# Editing a minibinder against a DUF2622 domain-containing protein

The target was a DUF2622 domain-containing protein from the Parcubacteria group.

Target sequence: MSNYTVRVELHSAQYNPDFEILHSAMQNEGFSKLITSDNGKIYHLPRGEYTISTSENRSQVLKTTQRAVQKTGESAEILVTESAGRTWDGLSEKK

Starting binder, 90 residues: MSDKEILEKVFEKHYDELLEEAKKAKTMKEVLWIVYYIIARALHEEEGMDEYEVSDAISDNANPVFLPYLKKIAKEAGFKDAEEFIKRLQ

This is the structural model for those sequences.
Amino acid sequence: MSNYTVRVELHSAQYNPDFEILHSAMQNEGFSKLITSDNGKIYHLPRGEYTISTSENRSQVLKTTQRAVQKTGESAEILVTESAGRTWDGLSEKK
Amino acid sequence: MSDKEILEKVFEKHYDELLEEAKKAKTMKEVLWIVYYIIARALHEEEGMDEYEVSDAISDNANPVFLPYLKKIAKEAGFKDAEEFIKRLQ
Repeated sequence: MSNYTVRVELHSAQYNPDFEILHSAMQNEGFSKLITSDNGKIYHLPRGEYTISTSENRSQVLKTTQRAVQKTGESAEILVTESAGRTWDGLSEKK
Repeated sequence: MSDKEILEKVFEKHYDELLEEAKKAKTMKEVLWIVYYIIARALHEEEGMDEYEVSDAISDNANPVFLPYLKKIAKEAGFKDAEEFIKRLQ
């Protein structure tokens, strides 16, 4: 199992529903827009950021992400990173 | 109330406005924008949701609530491609 962090930059106007469609499509593919800290608290990743734990490789994760992005009808920049770890500051805690 | 029930309530409350504004649109993409904007604003202004709560309510309930209402509104507004467009988003 490997952890991946995926960044999707939609070429869309700010404050548009394409990000809501993207969130839904990514969740349907098994990605999460949330990250859990070691103490169990849950935070929102920045908009367009996702995580997944999977046995698939980087190329397969990219293909899955492309499928989800396609649902928005928009072009995007996609970066898939196999993460050794993540740390953060300033993320909004999910209540 | 759950976020699902809140979203349904807001859709029902604003249904006539949604339909009236959707009829002004030229494309399903514009209908999506119109519906999203009105609903997101209503969740914020009337239900006190912040930006993340609005996004969670809509995206977590896209298939069971948001997209079915979008389809219904778009069909009533006269968009013959509504079914096909919504299917692509699911």

Every structure and binding outcome described here was computed, not measured.

## The contacts around target Glu20 and Pro17

Mutant 1 changed binder Tyr36 to Lys and Ser59 to Leu. Tyr36 had lain against target Asn16, Pro17 and Glu20, hydrogen-bonding to Glu20, while Ser59 met target Glu20 and His23. The pair was expected to weaken the complex greatly. No reliable placement emerged, perhaps because the ring was lost or leucine crowded a polar site.

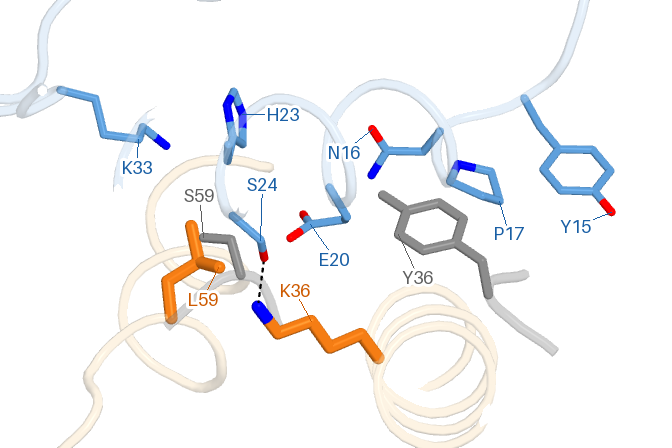
Tyr36 to Lys and Ser59 to Leu near target Pro17, Glu20 and His23, with old side chains gray, new ones orange and target residues blue. The close-ups each come from a single predicted structure, whose polar contacts are dashed; only those that persist from model to model count as bonds in the text.

Mutant 2 changed binder Ser55 to Asp and Gln90 to Tyr. Ser55 had hydrogen-bonded to target Glu20, and terminal Gln90 made a backbone hydrogen bond with target Lys71. Relative to the parent sequence, the mutant was predicted to bind worse. Its position was uncertain, though Asp55 could plausibly repel the target's glutamate.

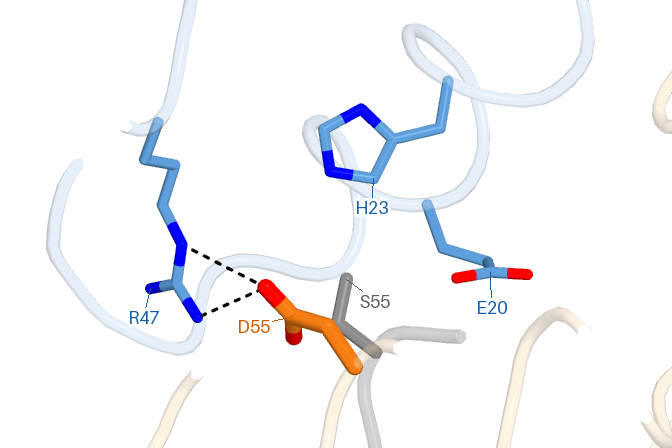
Ser55 to Asp beside target Glu20, His23 and Arg47.

Mutant 3 changed binder Leu32, which rested on target Pro17, to Thr, and Gln90, the partner of target Lys71, to Ile. The modelled association deteriorated. No dependable complex was obtained, but a shorter, more polar threonine might cover proline poorly.

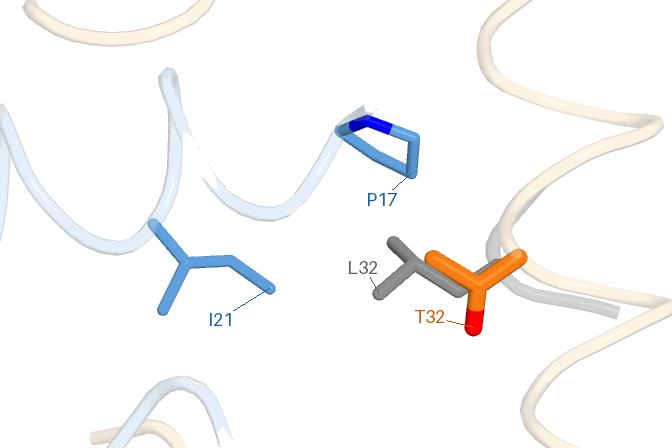
Leu32 to Thr beside target Pro17 and Ile21.

Mutant 4 changed binder Ser55, bonded to target Glu20, to Leu, and Ala62, which grazed target Ser24, to Ser. According to the structural model, binding decreased. The arrangement was unresolved, although leucine could not have supplied the serine's hydrogen bond.

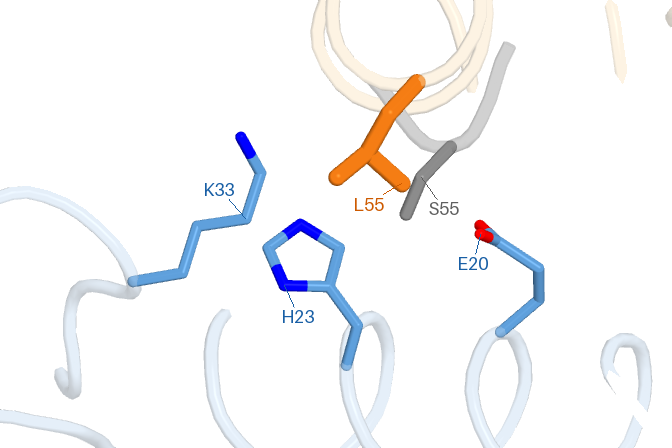
Ser55 to Leu beside target Glu20, His23 and Lys33.

## Binder helix 3 and the following loop

Mutant 5 changed binder Tyr52, which leaned on target His44 and Ser92, to Leu. In short, better binding was predicted, and this mutant became the parent sequence. Leu52 kept the His44 contact and gave up Ser92. A compact hydrophobic group may have fitted this strand residue better than the larger ring.

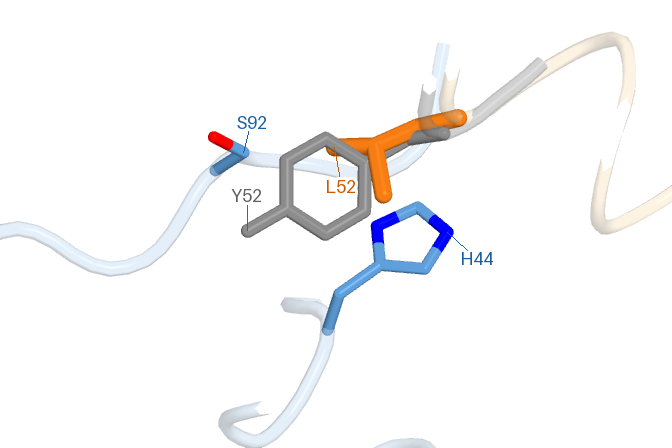
Tyr52 to Leu beside target His44 and Ser92.

Mutant 6 changed binder Asp60 to Thr. The aspartate had formed a hydrogen bond with target Gln27 and a salt bridge with target Lys33. The edit was expected to weaken the complex. Thr60 only brushed Gln27, and binder Asp56 lost its hydrogen bond to target His44. The carboxylate apparently anchored a wider polar network.

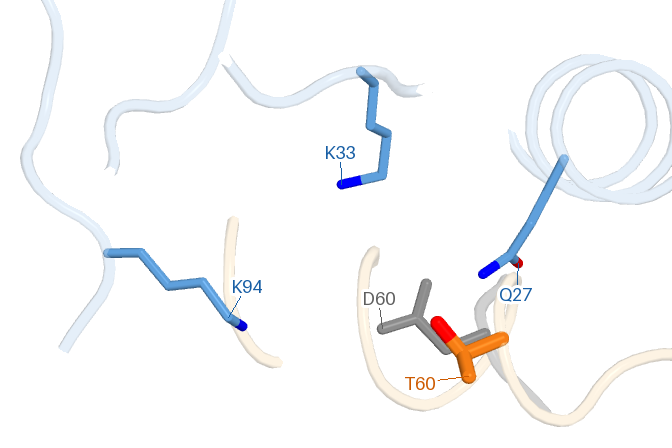
Asp60 to Thr beside target Gln27, Lys33 and Lys94.

Mutant 7 changed binder Ala62, a loop residue just within reach of target Ser24, to His. Relative to the parent sequence, it was predicted to bind far worse. The binder could not be placed reliably, and the loop may have lacked room for a ring.

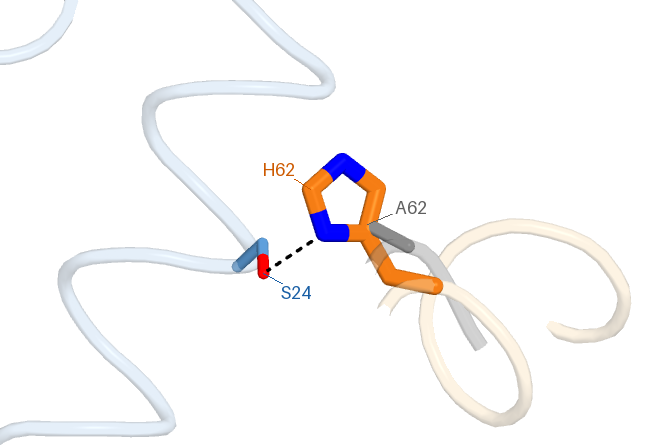
Ala62 to His beside target Ser24.

## The patches at target Ile21 and Lys95

Mutant 8 changed binder Leu67 to Phe in helix 4 and Leu89 to Met in helix 5. Leu67 had skimmed target Ile21, while Leu89 sat against it. The modelled association improved, and both edits entered the parent sequence. Met89 stayed on Ile21, and Phe67 lightly touched target Ile21 and Ser24. Better hydrophobic coverage was a possible cause, but the edits were never separated.

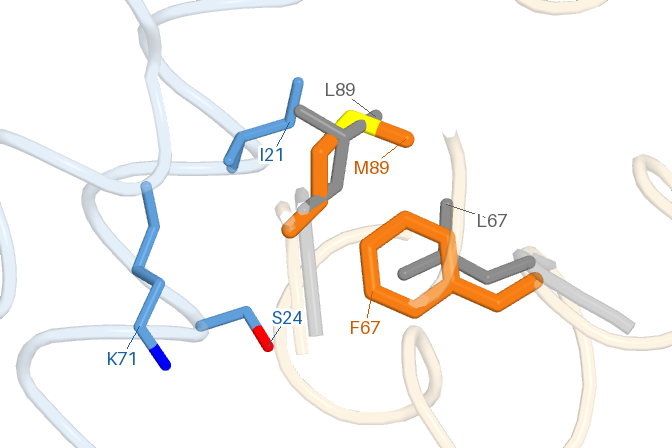
Leu67 to Phe and Leu89 to Met near target Ile21, Ser24 and Lys71.

Mutant 9 changed binder Glu53 to Gly and Ile86 to Val. Glu53 had lain along target Lys95 in a salt bridge, and Ile86 had no lasting target contact. According to the structural model, binding increased, so both edits were carried forward. Neither new residue held the target, and binder Glu51 lost a salt bridge with target Arg47. However, binder Ser59 gained a hydrogen bond to target Lys33, and binder Phe67 settled onto target Ile21. A small repositioning may have outweighed the lost bridges.

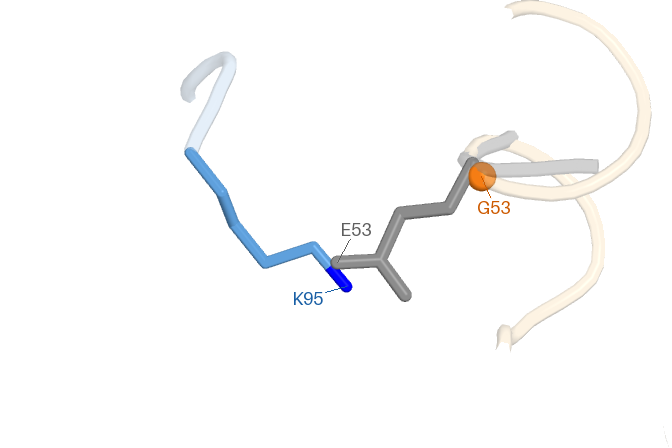
Glu53 to Gly beside target Lys95.

## Binder helices 2 and 3

Mutant 10 changed binder Trp33 to Tyr and Asp60 to Gln. Trp33 had covered target Tyr15, Asn16 and Pro17, while Asp60 linked target Gln27 and Lys33. In short, much worse binding was predicted. Tyr33 missed Asn16, and Gln60 merely rested on Gln27. Hydrogen bonds from binder Tyr36 to target Glu20 and binder Ser59 to target Lys33 also vanished. Both the smaller ring and the missing charge could have contributed.

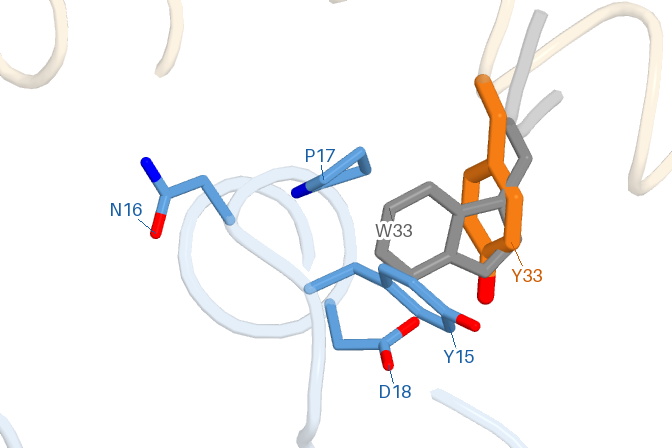
Trp33 to Tyr beside target Tyr15, Asn16 and Pro17.

Mutant 11 changed binder Leu32, on target Pro17, to Ile, and Asp56 to Glu. Asp56 had bridged target Lys33 and Lys94 while contacting and hydrogen-bonding to target His44. The edits were expected to weaken the complex greatly. Ile32 still met Pro17, but Glu56 retained only Lys94, and binder Ser59 lost its bond to Lys33. The extra methylene probably put the charge out of register.

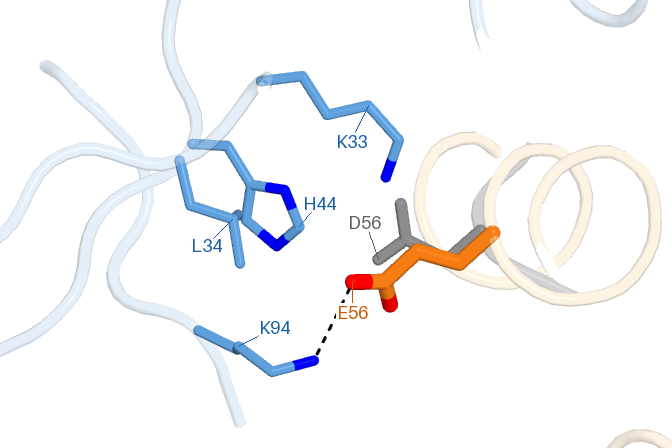
Asp56 to Glu among target Lys33, His44 and Lys94.

Mutant 12 changed binder Leu52, against target His44, to Met, and Ser55, bonded to target Glu20, to Gly. Relative to the parent sequence, it was predicted to bind far worse. Met52 kept His44, while Gly55 only grazed target Glu20 and Lys33. Binder Glu51 regained target Arg47, but binder Tyr36 lost its bond to Glu20, and binder Asp60 lost both polar links. Removing the hydroxyl and loosening the helix may have unsettled the network.

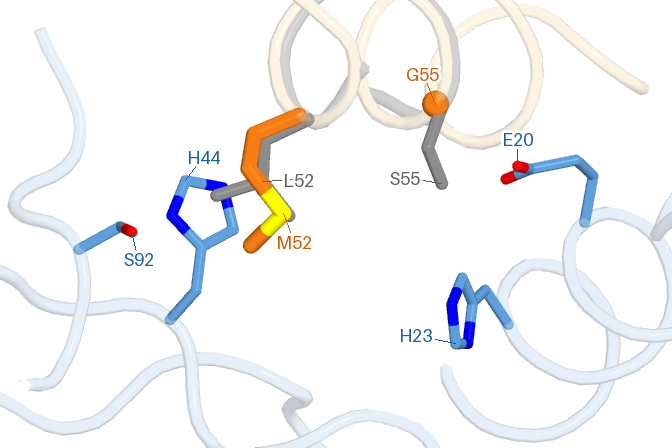
Leu52 to Met and Ser55 to Gly near target Glu20, His23 and His44.

## The binder's C-terminus and central region

Mutant 13 changed binder Arg88 to Lys and Gln90 to Phe. Arg88 had brushed target Lys71, with which Gln90 made its backbone hydrogen bond. The modelled association deteriorated sharply. Both contacts survived, yet binder Trp33 lost target Asn16 and binder Ser59 lost its bond to target Lys33. The local contacts did not explain this result.

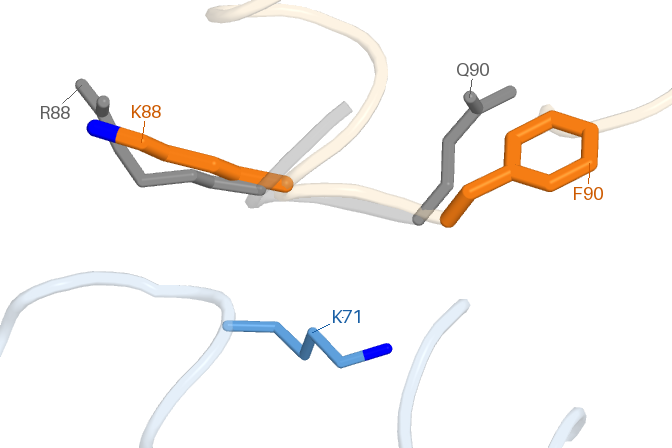
Arg88 to Lys and Gln90 to Phe beside target Lys71.

Mutant 14 changed binder Ser55 to Asp and Asn63 to Ala. These had hydrogen-bonded to target Glu20 and Asn28, respectively. According to the structural model, binding decreased greatly. The docking was unreliable, leaving charge repulsion and loss of the loop's amide as possible causes.

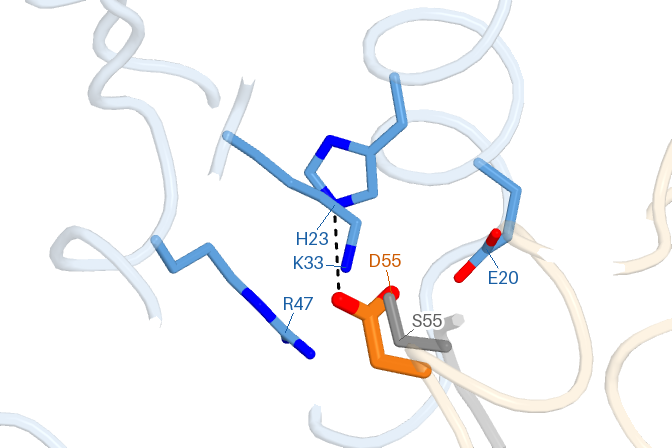
Ser55 to Asp near target Glu20, Lys33 and Arg47.

Mutant 15 changed binder Asp60, the partner of target Gln27 and Lys33, to Met, and Gln90, by target Lys71, to Asp. In short, worse binding was predicted. Asp90 kept the backbone bond, and Met60 lay against target Gln27 and Leu34. Binder Tyr36 and Ser59 lost their hydrogen bonds to target Glu20 and Lys33, respectively. Nonpolar contact apparently could not replace the carboxylate.

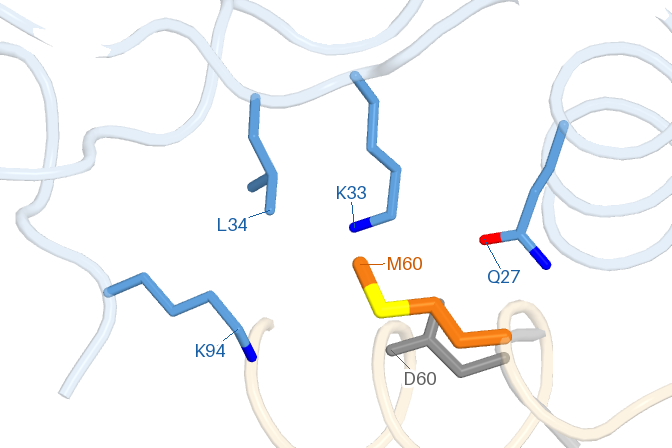
Asp60 to Met beside target Gln27, Lys33 and Leu34.

Mutant 16 changed binder Leu52, on target His44, to Ala, and Ile58, on target Glu20, to Leu. The pair was expected to weaken the complex greatly. Both contacts persisted, but binder Tyr36 lost its bond to Glu20, and binder Ser59 and Asp60 lost their links to target Lys33. Altered side-chain shapes may have shifted helix 3.

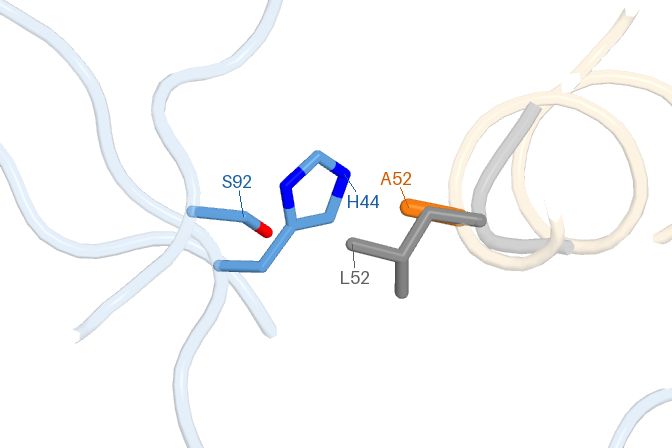
Leu52 to Ala beside target His44 and Ser92.

## The whole interface

The best design was mutant 9, carrying Tyr52 to Leu, Glu53 to Gly, Leu67 to Phe, Ile86 to Val and Leu89 to Met. It was predicted to bind far better than the starting binder, with a confidently modelled interface.

Final sequence: MSDKEILEKVFEKHYDELLEEAKKAKTMKEVLWIVYYIIARALHEEEGMDELGVSDAISDNANPVFFPYLKKIAKEAGFKDAEEFVKRMQ

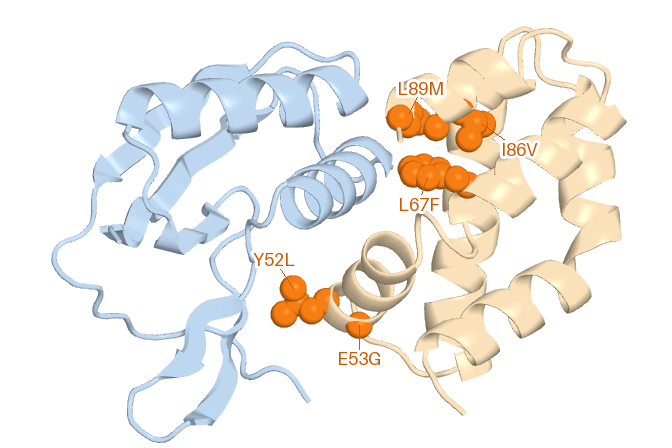
The final complex, with the target pale blue, the binder pale orange and side chains that differ from the start as orange spheres.

The predictions favored nonpolar cover at three sites: binder Leu32, Trp33 and Tyr36 over target Tyr15 to Pro17, binder Phe67 and Met89 on target Ile21, and binder Leu52 on target His44. Between these, they favored short polar side chains. Binder Ser55 joined Tyr36 in donating hydrogen bonds to target Glu20, while binder Asp56, Ser59 and Asp60 surrounded target Lys33. At the edges, binder Asn63 bonded to target Asn28, and binder Lys29 and Asp50 paired with target Glu74 and Lys95. Binder Glu53 appeared dispensable.

Single edits argued against threonine at binder position 60 and histidine at 62. Paired edits, which could not assign blame, suggested avoiding a longer acid at binder position 56, other uncharged residues at 60, and any of the tested replacements for Ser55 or Gln90.